Shaping a Nanobody Against an Fe2OG Dioxygenase Domain

A site built from loops and strands, with acidic, basic and nonpolar side chains close together, poses a problem of matching: a binder must cover the oily patches without stranding charges away from water. Here the site belongs to an Fe2OG dioxygenase domain-containing protein from a Flavobacteriales bacterium, and the binder is a nanobody. Every structure and effect described is computed rather than measured.

Target: MINPIFEKIAEQILSQSIAIKDDVLDSCVLDALAQEALTEYSQGEFKDAKIGKGIAMQRISEVRGDKVFWLNKVDASARLKTYWNWVEGLQDYLSEYFRIYLERTELHFAVYPIGAFYSPHVDQFRDQGNRVFSLILYLNKDWKPADGGQLRVYNDDGTFYDIQPIHGRVVCFRSDQILHKVLEANKPRISLTGWMRRDAFTL

Starting nanobody: EVKLVESGGGLVQPGGSLRLSCAASGSTISFIILGWYRQTPGKQRDLVADIDPGGSADYGDSVKGRFTISRDNTKNTVYLQMNSLKPEDTAVYYCYGISTSRREYWGQGTQVTVSS

Predicted starting complex, target first:
């Protein structure tokens, strides 16, 4: 069974390691997810995202200013479960398409407060990586280019392009191949971010 | 092999200025990201500043407004202008780069000491 959206995502990842898809979810679901994130944020439930240890090597040099709220599928709202099921469907499709074992998906809400950024990085160290695909759903109603907060993606030839974090946009990419940063924004920048992983949970 | 080579470190009085430079030897590697980290004994390396090919820069909180990073893309060289130096800026400063092949490169470090 071919899902046309999943197939297009897989084809883009195959050719350029990154896929961008709009209009993946109903606007009613998107608005509900954005409201869930804002509610948890306003209640102080977000934590500072983990920062690497700052050592010279690839795996610990990242600097990030977002705050995160990790999600658990068992306790998730019906609308969050709708998205989680969609992600798991994509995970199954990508696993088969690329012939890569994917064990689980982990998801969190992320908020970048005004002025926060994420320094240039790749999401996963290549040699021992358990995060295979990175996935972002943006939840920013009425976002304008002047608001900032772009995802800057660096090409192999040293050029770059910016992806606006507009409401309902999905970005999915190979976690070990896409060098990227998050630019500062004039408004809080909201996303539902996660990874498709090859390992069992190992805290 | 390719090495990142720092220069310009040294001893300076509080309130003074230094300019660090870093260049790649070996010349065939292109860098997307160039930058600076610093480390004091017993602590982790902290971001000082980084800069991309378009000139977009990030700064550590403790150096914003005092330090300025710049790059010369034609020479594969990155600079750090450090003004209004404080004793807390005393550290080994490491040049840092991410190449177009997504490999990280580190310099050997240069000592900056801010003391009267």
């Amino acid at each position: 069974m071919i899902n046309p959206i999943f197939e297009k995502i897989a084809e883009q990842i195959l050719s350029q390691s990154i896929a961008i898809k709009d209009d993946v979810l109903d606007s009613c679901v998107l608005d509900a997810l954005a409201q869930e994130a804002l509610t948890e944020y306003s209640q102080g439930e977000f934590k500072d995202a983990k920062i690497g240890k700052g050592i010279a090597m690839q795996r610990i040099s990242e600097v990030r200013g977002d705050k995160v709220f990790w999600l658990n599928k068992v306790d998730a709202s019906a609308r969050l479960k709708t998205y989680w099921n969609w992600v798991e469907g994509l995970q199954d499709y990508l696993s088969e398409y690329f012939r890569i074992y994917l064990e689980r998906t982990e998801l969190h809400f992320a908020v970048y407060p005004i002025g926060a950024f994420y320094s240039p990085h790749v999401d996963q160290f290549r040699d021992q990586g358990n995060r295979v695909f990175s996935l972002i759903l943006y939840l920013n109603k009425d976002w304008k280019p002047a608001d900032g907060g772009q995802l800057r993606v660096y090409n192999d030839d040293g050029t770059f392009y910016d992806i606006q974090p507009i409401h309902g946009r999905v970005v999915c990419f190979r976690s070990d191949q896409i060098l990227h940063k998050v630019l500062e924004a004039n408004k809080p920048r909201i996303s539902l971010t996660g990874w498709m992983r090859r390992d069992a949970f190992t805290l | 092999e390719v090495k990142l080579v720092e220069s310009g470190g040294g001893l300076v009085q509080p309130g003074g200025s230094l300019r660090l430079s870093c260049a790649a030897s070996g010349s065939t590697i292109s860098f997307i990201i160039l930058g600076w980290y610093r480390q004091t004994p017993g602590k982790q390396r902290d971001l000082v500043a980084d800069i991309d090919p378009g000139g977009s820069a990030d700064y550590g909180d403790s150096v914003k407004g005092r330090f300025t990073i710049s790059r010369d893309n034609t020479k594969n060289t990155v600079y750090l202008q450090m003004n209004s130096l404080k004793p807390e800026d005393t550290a080994v400063y490491y040049c840092y780069g991410i190449s177009t092949s997504r490999r990280e490169y580190w310099g050997q470090g240069t000592q900056v000491t801010v003391s009267s």

Numbering runs sequentially along each chain, not by an antibody scheme. All mutations are in the nanobody, and each candidate is compared with its parent, the best design so far.

(1) S56T/Y59N/Y96H/R103G changes two CDR2 residues that graze the target and two CDR3 residues without steady contact. Upon mutation, the complex is predicted to form about as readily, and the parent stays. Thr56 hydrogen-bonds to target Arg152 and His96 meets target Ser61, without evident net benefit.

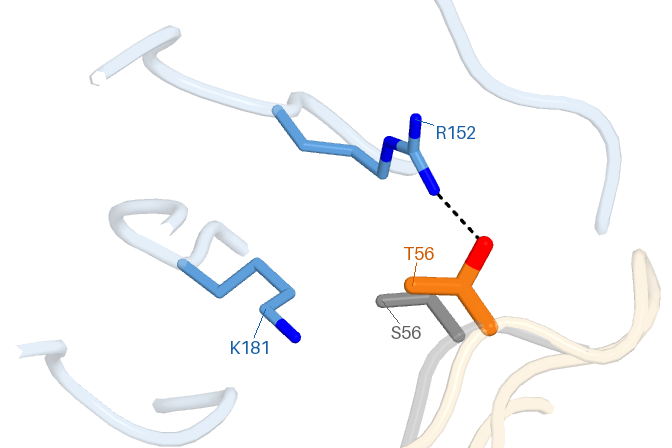
S56T is shown near target Arg152 and Lys181, with the old side chain gray, the new one orange and target residues blue. Dashes in these pictures mark polar contacts in a single prediction; the discussion ignores those that don't recur across predictions.

(2) D52N/P53I/S56D/R102Y includes both Asp52, paired with target Arg152, and CDR3's Arg102, paired with target Asp156. The computed verdict is strongly destabilizing for binding. No reliable pose emerges, so the loss of two salt bridges is only a plausible cause.

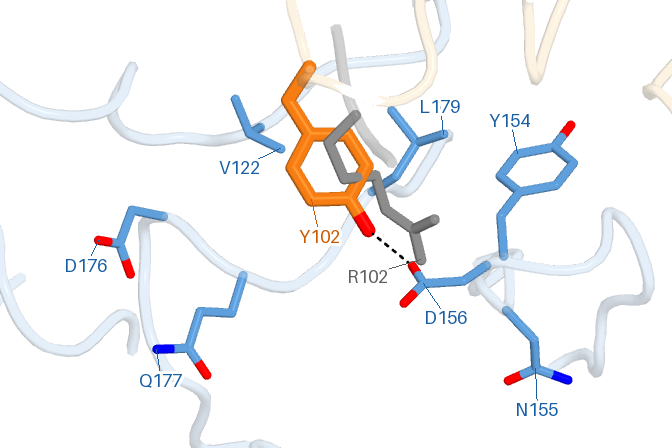
R102Y is shown with target Tyr154, Asp156 and Leu179.

(3) I32Y/P53I/S56D/R102F alters, among others, Ile32 of CDR1 and Pro53, both resting on target Tyr154. Placed in the parent, the set shifts predicted binding very unfavorably. Asp56 pairs with target Lys181, while Phe102 keeps target Leu179 but loses the salt bridge, which may outweigh that gain.

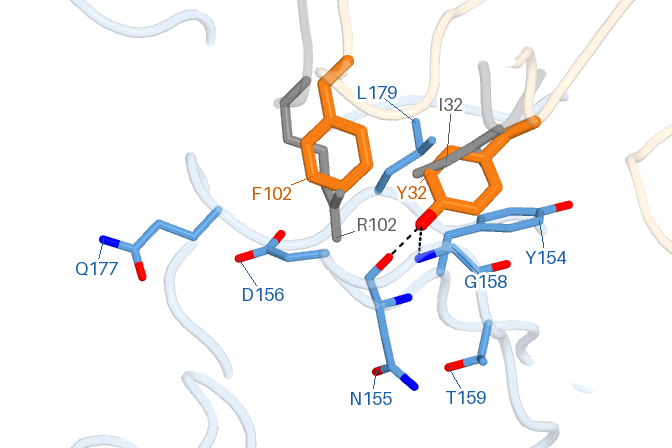
R102F and I32Y are shown with target Tyr154, Asn155, Asp156 and Leu179.

(4) I33F/D52N/S56D/R102F combines earlier mutations with a change at Ile33, which lies against target Pro120 and Tyr154. In this variant, modelled binding is far weaker than in the parent. Its placement is uncertain, though the same two ion pairs are forfeited as in candidate 2.

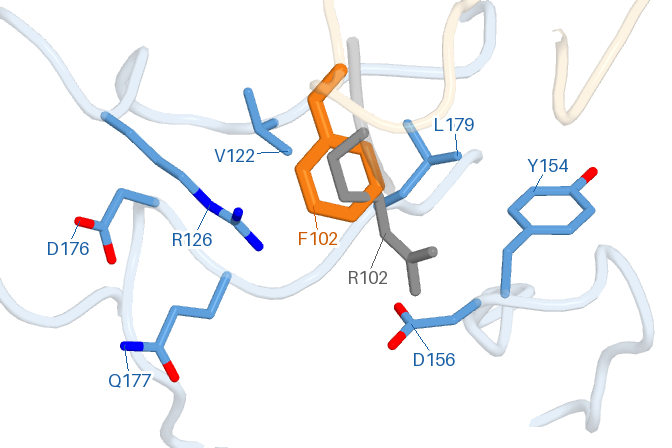
R102F is shown with target Val122, Asp156 and Leu179.

(5) D52S/T100I replaces Asp52, which also hydrogen-bonds to target Tyr154, and Thr100, which touches target Asp156. With these mutations, the complex is expected to form far less readily. No dependable structure shows why, and either change could be responsible.

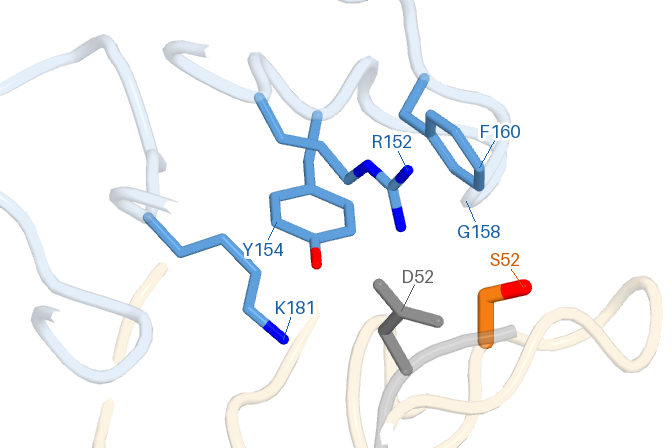
D52S is shown with target Arg152 and Tyr154.

(6) P53L alone changes the CDR2 proline on target Tyr154. The predicted effect on binding is neutral, and the mutation is not kept. Leu53 touches target Gly158 instead, suggesting some latitude here.

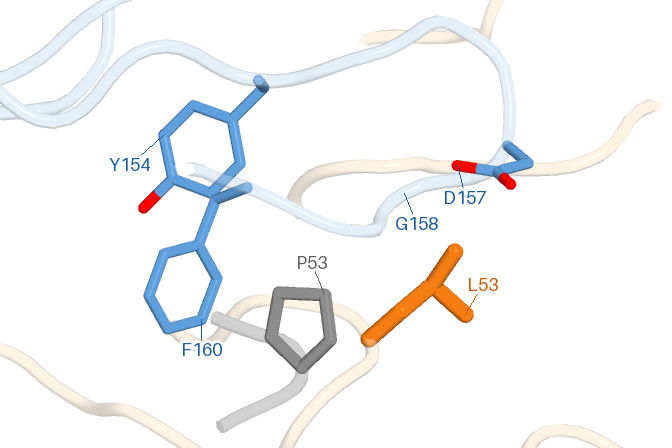
P53L is shown with target Tyr154 and Gly158.

(7) I32L/T100Y/S101E/E104W changes Ile32, on target Tyr154 and Leu179, and three CDR3 residues, of which only Thr100 makes firm contact. In the parent, these shift computed binding sharply for the worse. Leu32 and Tyr100 leave their partners for target Gly158, and Trp104 reaches target Ile60. Lost nonpolar packing at position 32 may contribute.

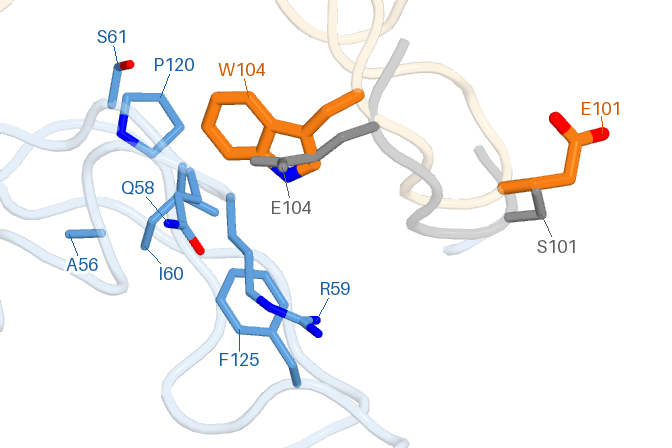
E104W and S101E are shown with target Arg59, Ile60 and Phe125.

(8) D50L/G54P/D58P/R102Y replaces Asp50 on target Pro120, Gly54 near target Phe160, Asp58 paired with target Lys181, and Arg102. The modelled verdict is severely destabilizing for binding. The pose is unresolved, but two salt bridges become impossible, and the prolines may distort CDR2.

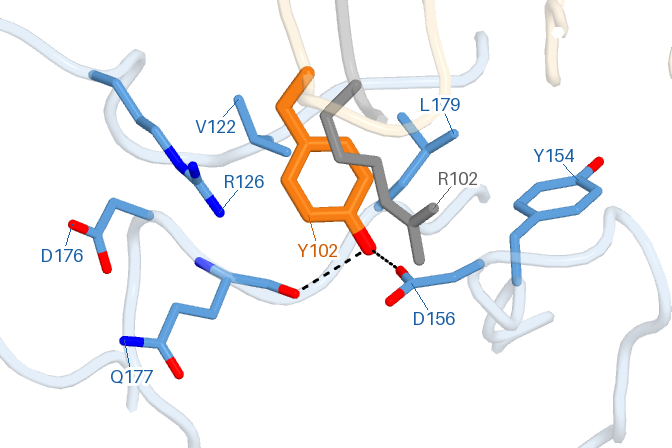
R102Y is shown with target Tyr154, Asp156 and Gln177.

(9) D50M exchanges the CDR2 carboxylate lying against target Pro120. Upon this mutation, the complex is predicted to form more readily, and the candidate becomes the parent. Met50 covers target Ser119 and Pro120, while framework residues gain contacts with target Ile60 and Ser61. A nonpolar chain probably suits the proline ring better than a charge that must shed water.

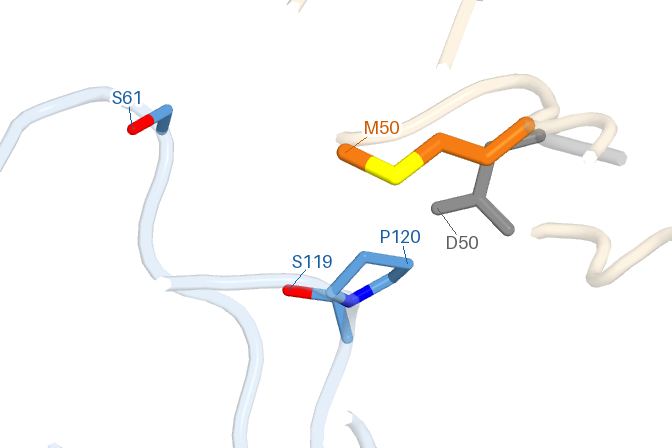
D50M is shown with target Ser61, Ser119 and Pro120.

(10) I33Q/D58E changes Ile33, on target Pro120 and Tyr154, and Asp58, on target Phe117 and Lys181. This variant's expected hold on the target is far weaker than the parent's. No trustworthy pose is available, but an amide in a nonpolar patch or an overlong acid could each be costly.

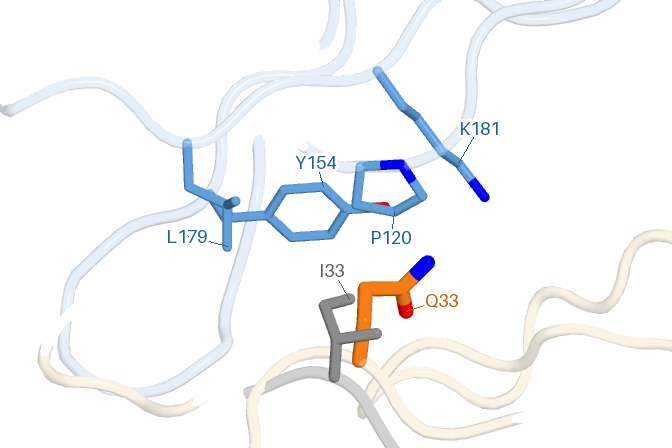
I33Q is shown with target Pro120, Tyr154 and Leu179.

(11) D58Q/E104D alters Asp58, paired with target Lys181, and Glu104, which now engages target Arg59, Ser61 and Phe125. Placed in the parent, the pair shifts predicted binding unfavorably. Both new residues keep their aromatic neighbors but lose their salt bridges, presumably because Gln58 is neutral and Asp104 too short.

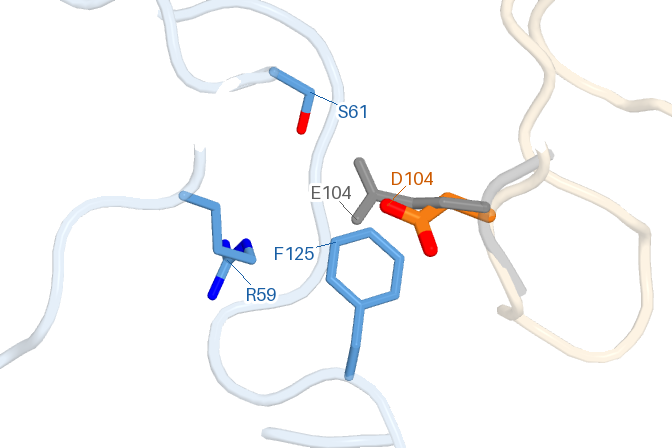
E104D is shown with target Arg59, Ser61 and Phe125.

(12) R102Y alone replaces the arginine that pairs with target Asp156 and lies along target Val122, Gln177 and Leu179. In this variant, computed binding is far weaker. Tyr102 preserves the packing and even hydrogen-bonds to the aspartate, which points to positive charge as the missing feature.

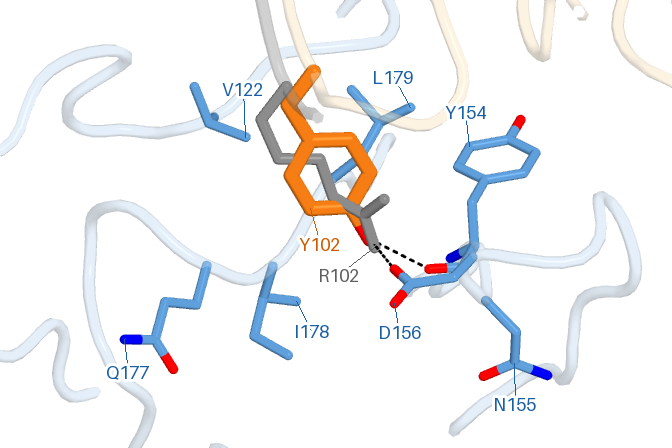
R102Y is shown with target Val122, Asp156, Gln177 and Leu179.

(13) I32W/I33M/S56D/R102K changes both isoleucines on target Tyr154, the lightly engaged Ser56, and Arg102. Upon mutation, the complex is expected to form more readily, and all four are carried forward. Lys102 keeps the salt bridge, Met33 adds target Leu179, and Asp56 pairs with target Arg152 and Lys181, while Trp32 has no lasting contact. The added ion pairs may help, although no mutation is isolated.

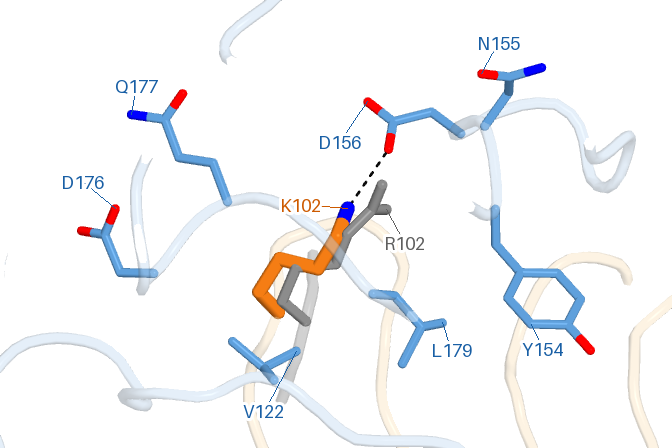
R102K is shown with target Asp156, Gln177 and Leu179.

(14) F31Y/M50V/D52A/K102R alters Phe31 on target Asp157 and Gly158, along with residues on target Pro120, Tyr154 and Asp156, respectively. The predicted verdict is destabilizing for binding. Arg102 keeps the ion pair, but target Tyr154 loses its hydrogen bond to position 52 and its contact with binder Met33. These losses may outweigh new contacts elsewhere.

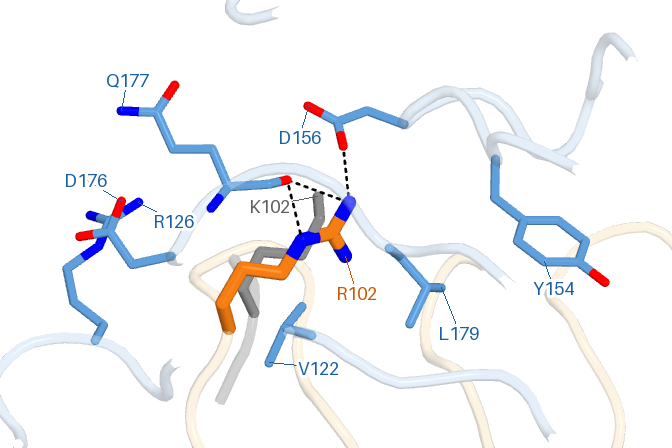
K102R is shown with target Arg126, Asp156 and Gln177.

(15) P53I/K102Y changes Pro53, now on target Gly158, and the lysine paired with target Asp156. Introduced into the parent, they shift modelled binding very unfavorably. Both positions retain their packing, so the missing salt bridge is the likely cause, as in candidate 12.

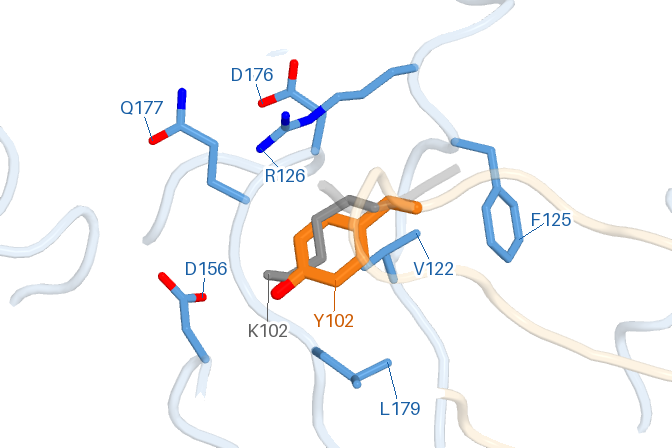
K102Y is shown with target Val122, Asp156 and Leu179.

(16) M50L/E104Q changes Met50 on target Pro120 and Glu104 on target Phe125. In this variant, predicted binding is stronger, and it becomes the parent. Both contacts persist, and framework Arg45 and Asp46 gain hydrogen bonds to target Ser61. Glu104 has lacked its salt bridge since candidate 13, so a neutral amide may fit better, though leucine could equally be responsible.

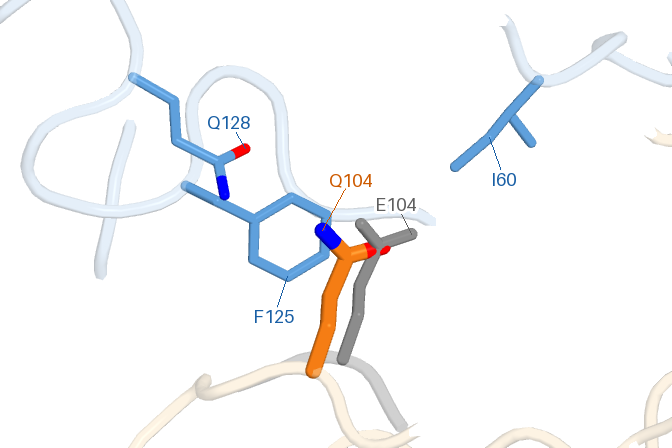
E104Q is shown with target Ile60, Phe125 and Gln128.

(17) F31H replaces the CDR1 ring on target Asp157 and Gly158. With histidine, the complex is computed to form about as readily, and the parent stays. His31 adds hydrogen bonds to the target backbone, perhaps offset by Asp56 losing target Arg152.

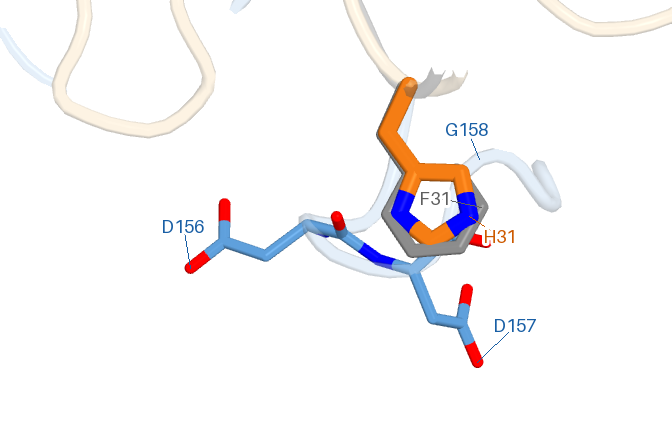
F31H is shown with target Asp156, Asp157 and Gly158.

(18) Y59I replaces a CDR2 tyrosine that only brushes target Phe117. The expected effect on binding is neutral, and the mutation is not kept. Ile59 makes no persistent contact, consistent with a peripheral position.

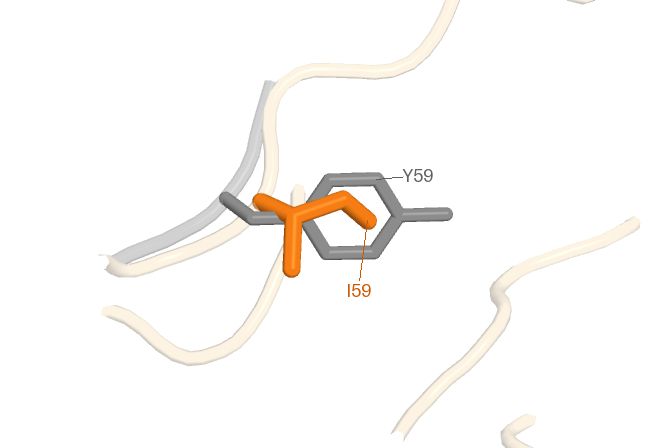
Y59I is shown with no target residue close enough to draw.

The best design is candidate 16, which carries I32W/I33M/D50L/S56D/R102K/E104Q. Its interface is confidently modelled, and its predicted binding is far better than that of the starting nanobody.

Final nanobody: EVKLVESGGGLVQPGGSLRLSCAASGSTISFWMLGWYRQTPGKQRDLVALIDPGGDADYGDSVKGRFTISRDNTKNTVYLQMNSLKPEDTAVYYCYGISTSKRQYWGQGTQVTVSS

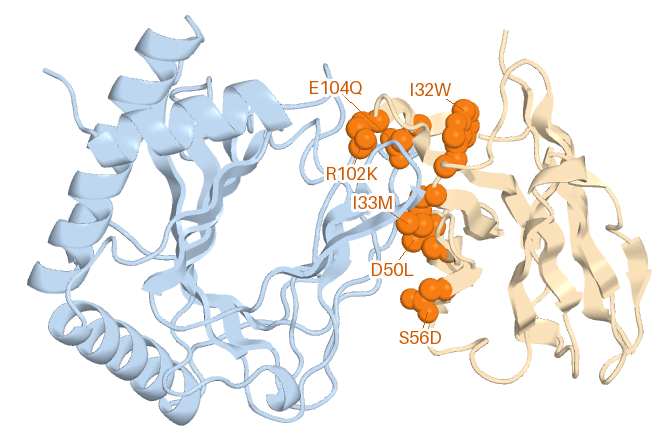
The final complex is shown with the target pale blue, the nanobody pale orange and the mutated side chains as orange spheres.

The predictions most clearly favor a positive charge, lysine or arginine, at binder position 102 opposite target Asp156. Every candidate with an aromatic residue there fares far worse, even when packing survives. They also favor methionine or leucine at position 50 against target Pro120, and isoleucine or methionine at 33 between target Pro120 and Tyr154.

Around this core, the favored design presents aspartates at 52, 56 and 58 to target Tyr154, Arg152 and Lys181, rests Gln104 on target Phe125, and lays its framework along the target loop around Ser61. Replacing Asp52 or Asp58, or making position 33 polar, appears best avoided, although that evidence comes from combined mutations. Positions 31, 53 and 59 each accept the single substitution tried, with little change in predicted binding.